Interviewer: The target is a SnoaL-like domain-containing protein from Flavobacteriales.

Target sequence: MIQSVNGEVNNATLIQSVMSAYCRRLDLQQWEDWRFLMSDDATFEFENVEGQRIAYFNDPTEFIKVCIDHLKDTVTVHHLHNSEILSMDEGSAEVVWAMEDRLYFSKTDSREESYFHGYGHYHISFVKNTEKWLISKLKLKRVRMEQQ

Starting binder: GESRSLRYIRITPLELIEAENGKLRYKFKVRIRDDERKKEVEVEIEIDLKEHGGNWGALYREAKEEAIKKANEKAKELGFPPVDRKDTQFFGF

Here is the predicted structure of the unmutated complex.
Amino acid sequence: MIQSVNGEVNNATLIQSVMSAYCRRLDLQQWEDWRFLMSDDATFEFENVEGQRIAYFNDPTEFIKVCIDHLKDTVTVHHLHNSEILSMDEGSAEVVWAMEDRLYFSKTDSREESYFHGYGHYHISFVKNTEKWLISKLKLKRVRMEQQ
Amino acid sequence: GESRSLRYIRITPLELIEAENGKLRYKFKVRIRDDERKKEVEVEIEIDLKEHGGNWGALYREAKEEAIKKANEKAKELGFPPVDRKDTQFFGF
Repeated sequence: MIQSVNGEVNNATLIQSVMSAYCRRLDLQQWEDWRFLMSDDATFEFENVEGQRIAYFNDPTEFIKVCIDHLKDTVTVHHLHNSEILSMDEGSAEVVWAMEDRLYFSKTDSREESYFHGYGHYHISFVKNTEKWLISKLKLKRVRMEQQ
Repeated sequence: GESRSLRYIRITPLELIEAENGKLRYKFKVRIRDDERKKEVEVEIEIDLKEHGGNWGALYREAKEEAIKKANEKAKELGFPPVDRKDTQFFGF
């Protein structure tokens, strides 16, 4: 039982731990371990600050392939902030996190540091598979995006 | 000798557009900056996408490659030297 250290840890704590692991494994580029947080049918959607879809993936393997290519030679920092549980029952949950991230792109022949810094809200749907909570839907709605 | 480029191309996806005939288009903003020349321009570009049979990962990868290609074509048109893929930056997921 992967998430059942003892059957007494409440679901909100387990879900918080899953999303914390999502951010850490993404930052460490631990792609195989990152995949284990996602259900097989998980979807991922990204909206800009105007609410327009700028990316969508309905296959976790394809999403991860894009991330590997995107983040080659990049240092990322993803931080979760306050969360809001919108709904929760025995086998599913909907939670929103305020978040921010920074991507530091490798210096090339340029001496100028370049980075992306974004703020948004992760809208996450979770499903419970036996004793393990998995991400079944992730939507990132950007509030602000800065590039330098 | 060889000159070194202090140039970035930054590509910001703006919208994935489903046209009335069922074709997909991607609109993105390209910011081309050359610090050596102290020049910066920003343009919007749209590209047409091939059918990928519901494989959204393949669609995004095509969009990214076409965006890089179009950005470099635009850079050349505007008198900027091309940049390697590693100097082309996208926003975070």

Designer: Every structure and effect here is predicted, and none rests on binding measurements.

Interviewer: The first binder mutant has glycine 57 to methionine, lysine 86 to histidine and phenylalanine 91 to aspartate. Phe91 rests on target Ile54, Phe116 and Met145; the others only graze the target. Is it a poorer binder?

Designer: Yes, far poorer by prediction, with no reliable pose. A charge among those greasy residues is plausibly costly, though the other mutations may contribute.

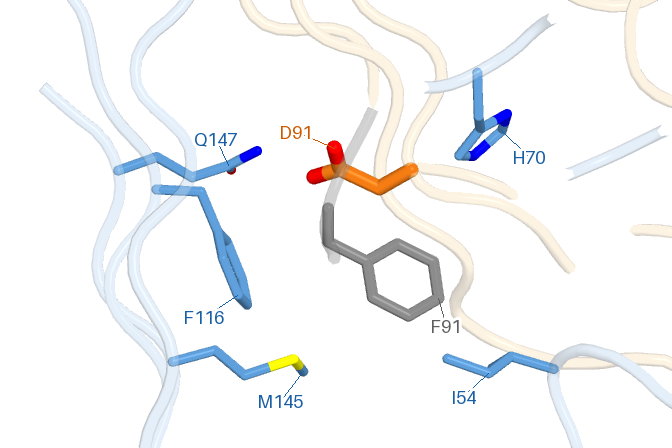
Phenylalanine 91 to aspartate, overlaid on the parent's pose near target Ile54, Phe116 and Met145 (old side chain gray, new orange, target blue). Here and below, any dashes link polar atoms that lie close in one sampled model; only those that persist from model to model count as bonds in the text.

Interviewer: Take leucine 6 to phenylalanine and aspartate 87 to glutamate, loop positions brushing target Asp109 and Thr108 respectively. What happens to complex formation?

Designer: It is predicted to be essentially unaffected, so the parent stays. Neither new residue holds a contact, suggesting both are peripheral.

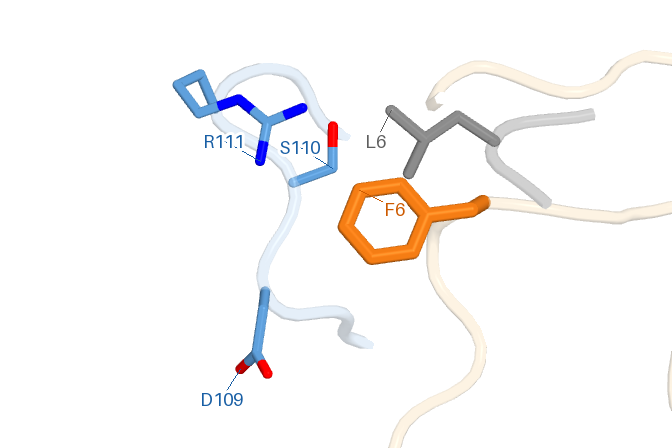
Leucine 6 to phenylalanine, with target Asp109, Ser110 and Arg111.

Interviewer: Leu16 and Gly92 make backbone hydrogen bonds to target Arg53 and Arg142 respectively. Does leucine 16 to threonine with glycine 92 to serine outperform the parent?

Designer: No, it is predicted to underperform badly, and its placement is uncertain. Side chains can disturb backbone bonds indirectly, but either mutation could be responsible.

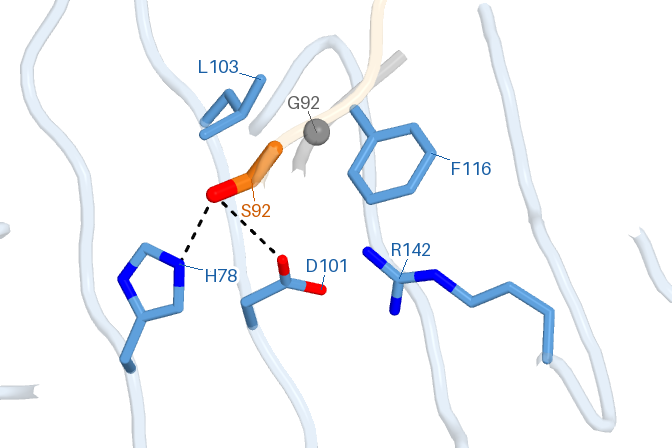
Glycine 92 to serine, with target His78, Asp101 and Arg142.

Interviewer: Next come tyrosine 8 to arginine, arginine 31 to tyrosine and tyrosine 60 to methionine. Only Tyr60 has steady contacts, with target Ala55, Phe57, Val66 and His70. Is binding poorer?

Designer: Yes, much poorer in the model, without a credible pose. I suspect that patch needs the broad ring of Tyr60.

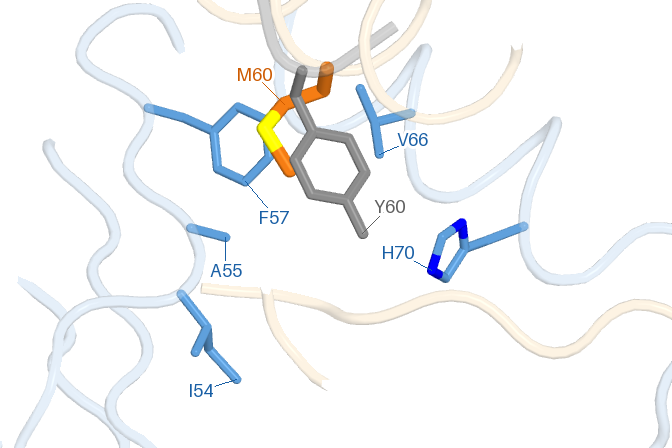
Tyrosine 60 to methionine, overlaid on the parent's pose near target Phe57, Val66 and His70.

Interviewer: Pro13 lies against target Ile54, and Phe90 against target His70. What follows from proline 13 to lysine with phenylalanine 90 to tyrosine?

Designer: Complex formation is predicted to be strongly disfavoured, with no settled arrangement. Losing proline's rigidity may matter, but the mutations cannot be separated.

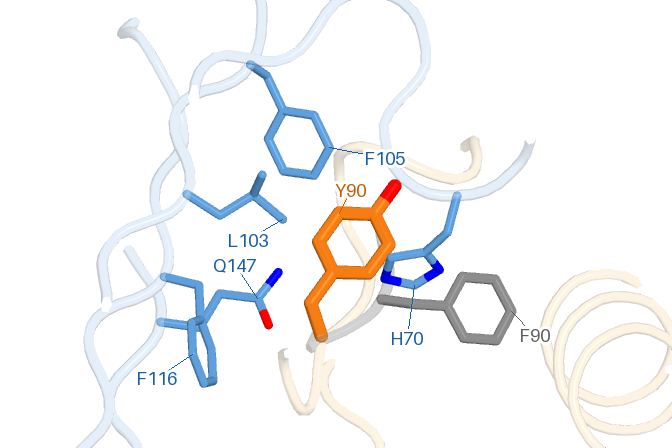
Phenylalanine 90 to tyrosine, with target His70, Leu103 and Phe105.

Interviewer: Consider glutamine 89 to valine and phenylalanine 93 to valine. Gln89 touches target Phe105 and Ser114; Phe93 fills a pocket including target Phe46, Phe57 and Phe63. Does this outperform the parent?

Designer: Yes, it is predicted to, and becomes the parent. Val89 meets target Tyr115 and Gln147. Val93 nestles against target Leu26, Phe46, Phe63 and Cys67, its backbone bonding to Tyr22 and Tyr122. The tail seems to reseat while keeping the pocket hydrophobic.

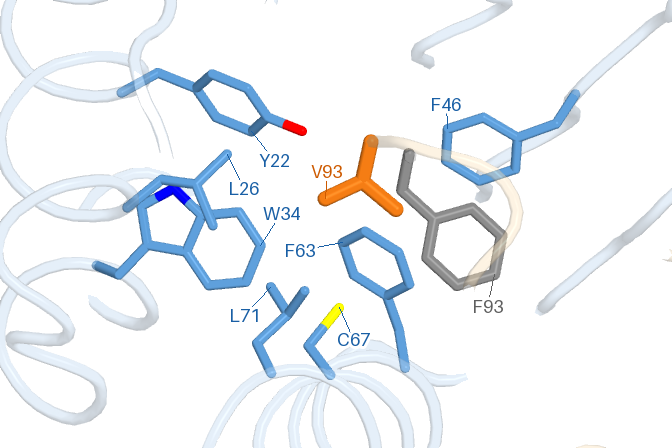
Phenylalanine 93 to valine, with target Tyr22, Leu26, Phe46 and Phe63.

Interviewer: Now leucine 16 to methionine, tryptophan 56 to arginine and phenylalanine 90 to serine. Leu16 holds target Arg53, Trp56 covers target Tyr56 and Phe57, and Phe90 touches target Val66, Cys67, His70 and Leu71. A poorer binder?

Designer: Yes, far poorer as computed, with no dependable pose. Removing both aromatic side chains may sacrifice too much packing.

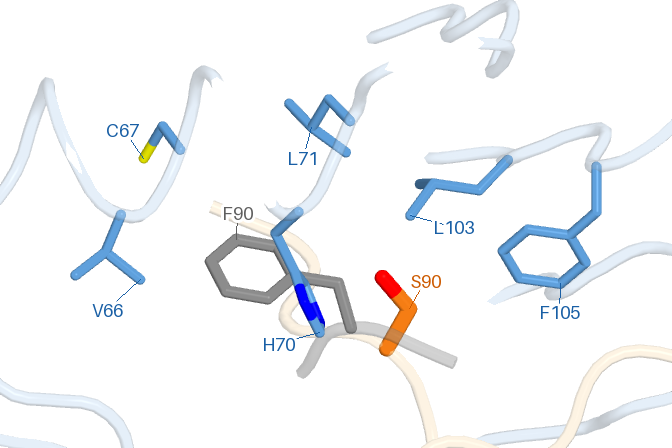
Phenylalanine 90 to serine, with target Val66, Cys67, His70 and Leu71.

Interviewer: What about glycine 54 to aspartate with phenylalanine 90 to asparagine? Gly54 skims target Asn58, and Phe90 has those same contacts.

Designer: Complex formation is predicted to be favoured, making this the parent. Asp54 bonds through its backbone to target Asn58, Asn90 turns to target Tyr115, and binder Tyr60 gains a hydrogen bond to target His70. Removing the ring may free His70, though either mutation could supply the gain.

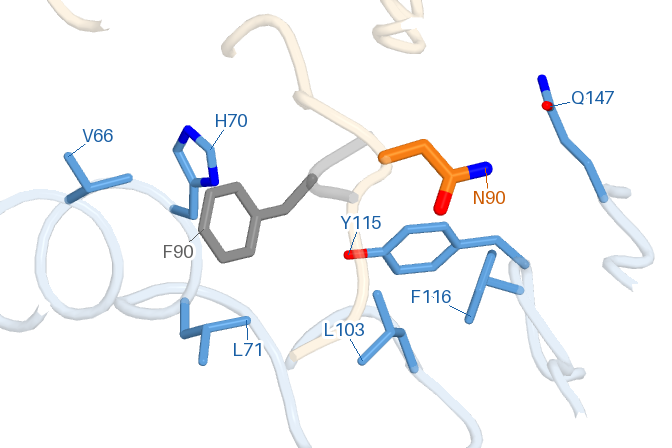
Phenylalanine 90 to asparagine, with target His70, Leu71 and Tyr115.

Interviewer: Ser3 has no lasting contact, while Thr12 hydrogen-bonds to target Gln147. Does serine 3 to valine with threonine 12 to glycine outperform the parent?

Designer: No, it falls far short in prediction and finds no convincing pose. Glycine removes the hydroxyl and may loosen the binder's first strand.

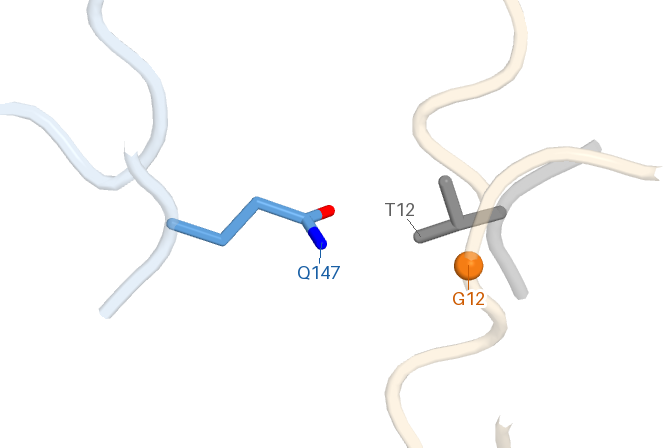
Threonine 12 to glycine, with target Gln147.

Interviewer: Take leucine 16 to tyrosine and arginine 31 to glutamine. Leu16 bonds to and leans on target Arg53; Arg31 touches target Gln148. Is binding poorer?

Designer: Yes, it is predicted to be poorer. Tyr16 still touches Arg53 but loses the backbone bond, Gln31 lets go, and binder Tyr26 leaves target Ile54. The bulky ring may disrupt strand pairing.

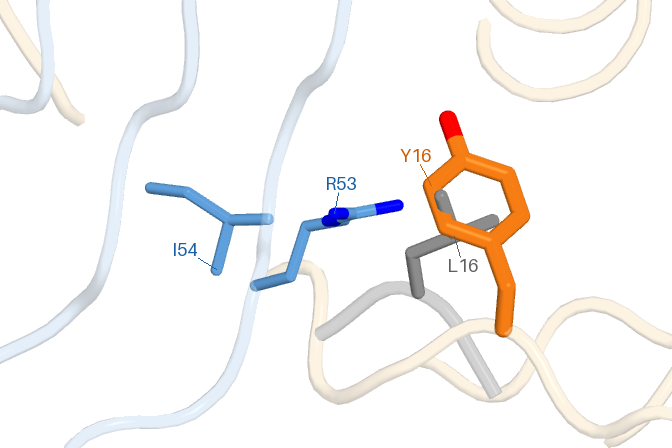
Leucine 16 to tyrosine, with target Arg53 and Ile54.

Interviewer: From those same contacts, what do leucine 16 to isoleucine and arginine 31 to lysine do?

Designer: Complex formation is predicted to be heavily disfavoured. Ile16 keeps the backbone bond but not the packing, Lys31 hardly reaches the target, and binder Tyr60 loses target His70. The contacts don't fully explain so large a drop.

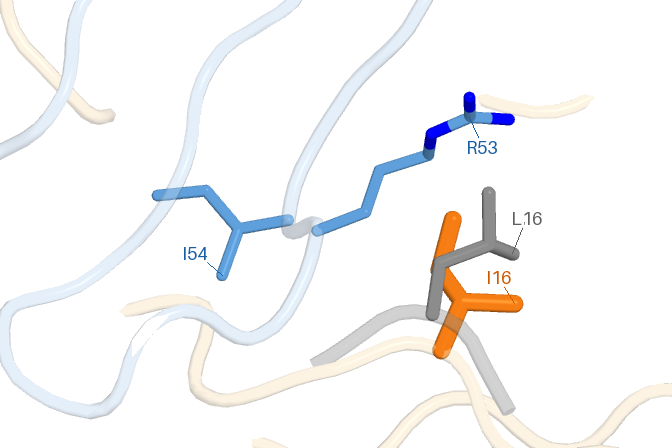
Leucine 16 to isoleucine, with target Arg53 and Ile54.

Interviewer: Does serine 3 to aspartate with glycine 92 to isoleucine outperform the parent? Ser3 is free, and Gly92 bonds to target Arg142.

Designer: No, it is expected to underperform greatly. Asp3 stays free, while Ile92 presses on target Phe46 and Phe57 and loses the Arg142 bond. Packing also slips at binder Leu16, Tyr26 and Trp56, so the added bulk probably shifts the binder.

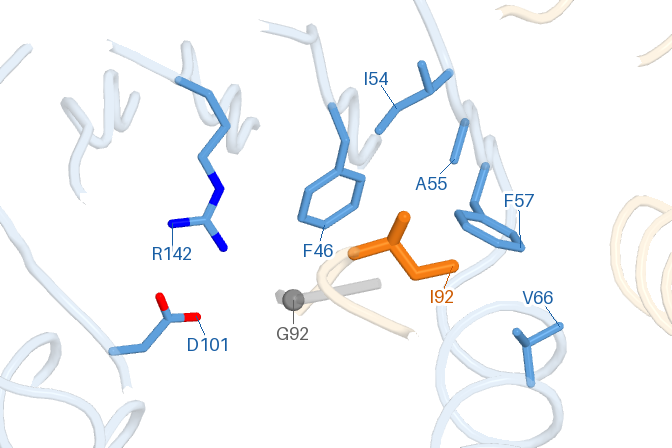
Glycine 92 to isoleucine, with target Phe46, Phe57 and Arg142.

Interviewer: Next are arginine 4 to tryptophan and leucine 14 to glycine. Arg4 sits near the like-charged target Arg111, and Leu14's backbone bonds to target Asn48. A poorer binder?

Designer: Yes, predicted far poorer, with no trustworthy pose. A slackened strand may outweigh any relief from repulsion.

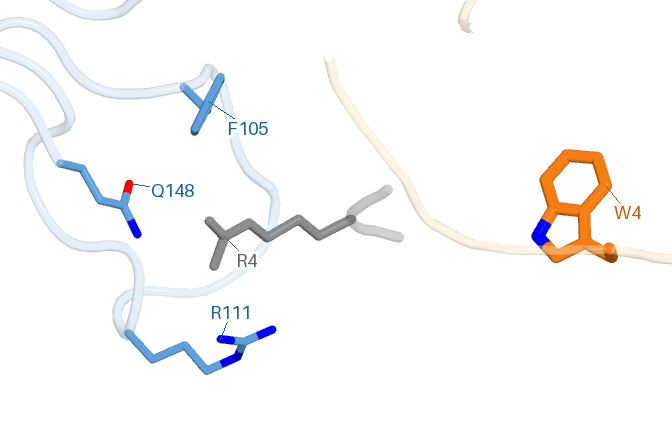
Arginine 4 to tryptophan, overlaid on the parent's pose near target Arg111.

Interviewer: With Leu16 on target Arg53 and Asn90 on target Tyr115, what follows from leucine 16 to tyrosine plus asparagine 90 to arginine?

Designer: Complex formation is predicted to be sharply disfavoured. Tyr16 trades Arg53 for target Ile54, and Arg90 moves to target His70 and Phase-neighbouring Phe105. This drop exceeds the earlier tyrosine mutant's, hinting that arginine adds a cost.

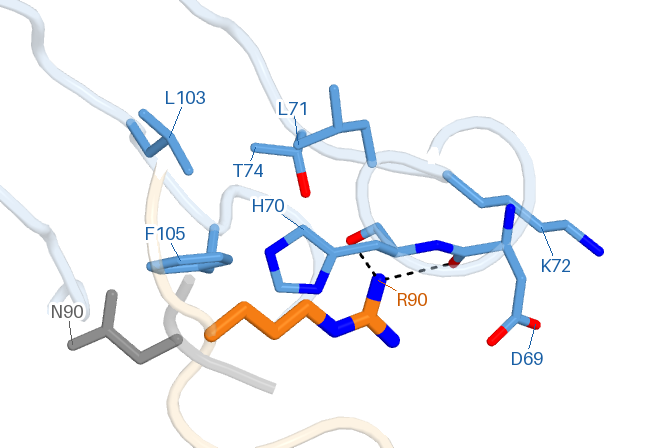
Asparagine 90 to arginine, with target His70 and Phe105.

Interviewer: Tyr60 touches target Phe57, Val66 and His70, and Val93 occupies the pocket. Does tyrosine 60 to arginine with valine 93 to histidine outperform the parent?

Designer: No, it is modelled as far weaker, with no clear pose. Both mutations put more polar groups against largely hydrophobic surfaces, which probably suits neither site.

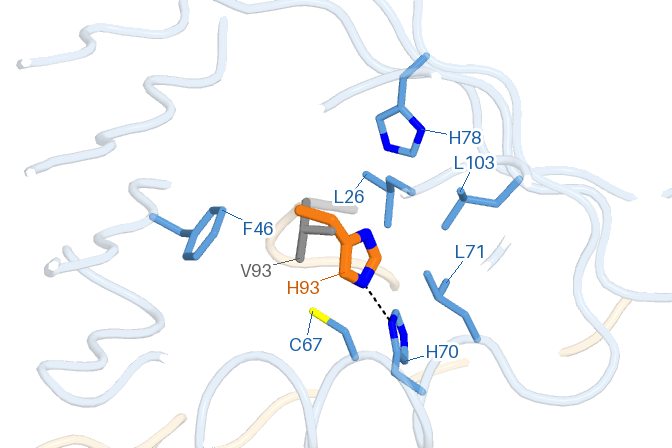
Valine 93 to histidine, with target Leu26, Phe46 and Cys67.

Interviewer: Thr88 and Asn90 both rest on target Tyr115. Is threonine 88 to leucine with asparagine 90 to tyrosine a poorer binder?

Designer: Yes, by prediction. Leu88 only brushes Tyr115. Tyr90 lodges among target His70, Leu71, Leu103 and Phe116, bonding to His78 and Asp101, but binder Tyr60 and Lys64 lose their grip on His70. The new ring may compete with the binder's own helix.

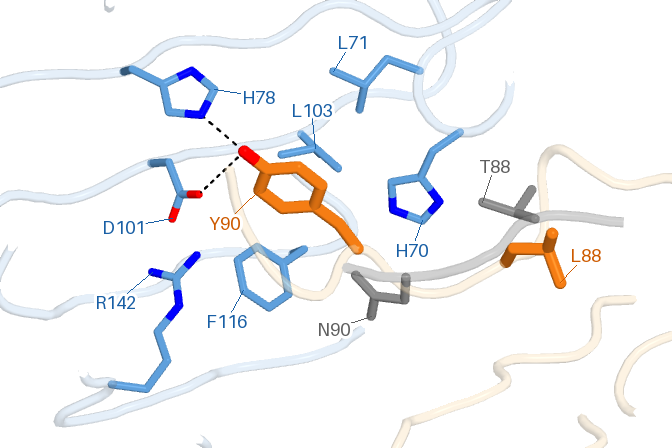
Asparagine 90 to tyrosine and threonine 88 to leucine, with target His70, His78 and Asp101.

Interviewer: Consider lysine 29 to tyrosine, tryptophan 56 to valine and glycine 92 to lysine. Lys29 grazes target Gln147, Trp56 covers target Tyr56 and Asn58, and Gly92 bonds to target Arg142. What happens?

Designer: Complex formation is predicted to be strongly disfavoured, and the placement is unresolved. Valine offers less surface than tryptophan, and lysine near Arg142 could add crowding and repulsion.

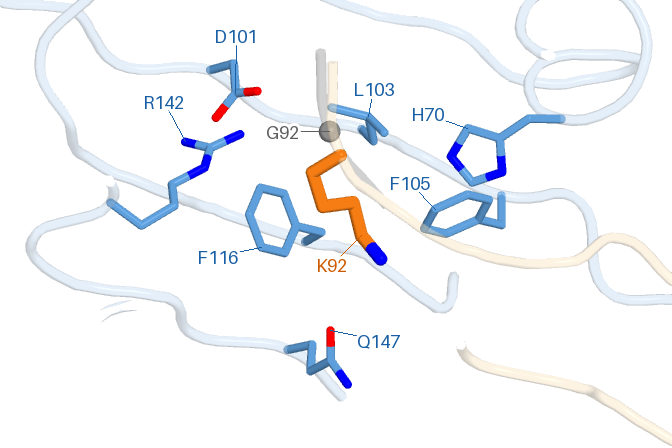
Glycine 92 to lysine, with target Asp101, Phe116 and Arg142.

Interviewer: Take leucine 16 to valine, aspartate 35 to serine and valine 93 to phenylalanine. Leu16 holds target Arg53, Asp35 is free, and Val93 sits in the pocket. Does this outperform the parent?

Designer: Yes, it is predicted to, and is kept. Val16 retains Arg53 and adds target Ile54; Ser35 stays free. Phe93 contacts target Phe46, Ala55, Phe57, Phe63 and His70, its backbone bonding to His78 and Tyr122. Aromatic packing may help, but neither swap at 93 comes alone, so valine and phenylalanine cannot be ranked.

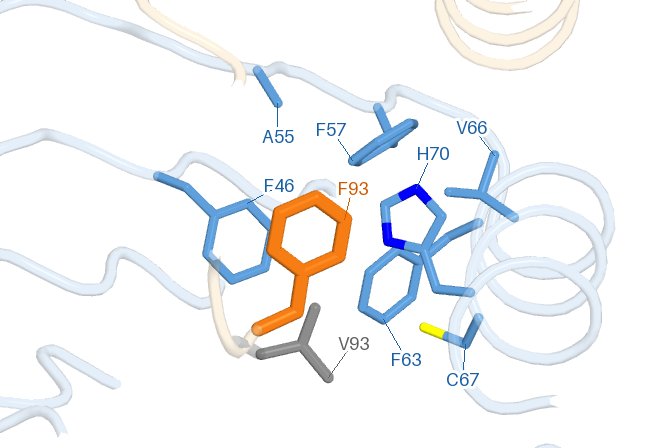
Valine 93 to phenylalanine, with target Phe46, Phe57, Phe63 and His70.

Interviewer: Which design is best overall?

Designer: That one, predicted to bind far better than the start, with a confident interface. It carries Val16, Ser35, Asp54, Val89 and Asn90, with Phe93 restored.

Final binder: GESRSLRYIRITPLEVIEAENGKLRYKFKVRIRDSERKKEVEVEIEIDLKEHGDNWGALYREAKEEAIKKANEKAKELGFPPVDRKDTVNFGF

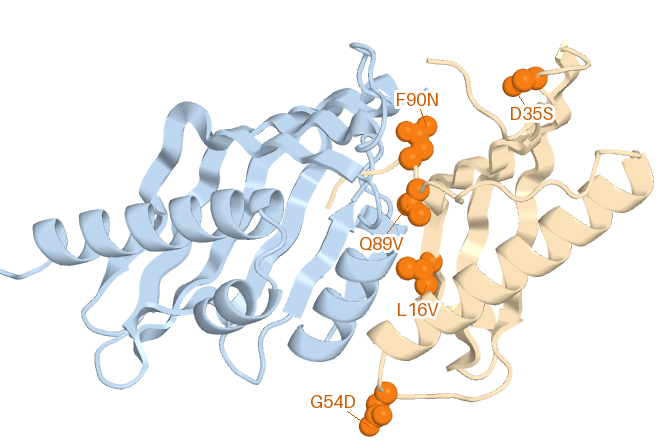
The final complex, target pale blue and binder pale orange, with side chains that differ from the start as orange spheres.

Interviewer: What does this target want from a binder?

Designer: The predictions favour a tail with hydrophobic Phe93 or Val93 in the pocket by target Phe46 and Phe63, Gly92 bonding to target Arg142, and Phe91 against target Ile54 and Met145. Compact, polar Asn90 appears to leave target His70 available.

On the binder's helix, they favour aromatic Trp56 on target Tyr56 and Tyr60 on target Phe57, Val66 and His70, with Arg61 and Lys64 forming salt bridges to target Glu62 and Asp69. Binder position 16 should pair with target Arg53's backbone and pack beside it, as valine and leucine do.

They argue against side chains at 92, glycine at 12 or 14, tyrosine at 16, tyrosine or arginine at 90, and polar replacements at 56, 60, 91 and 93. Because these mutations all come in combinations, each preference remains an inference.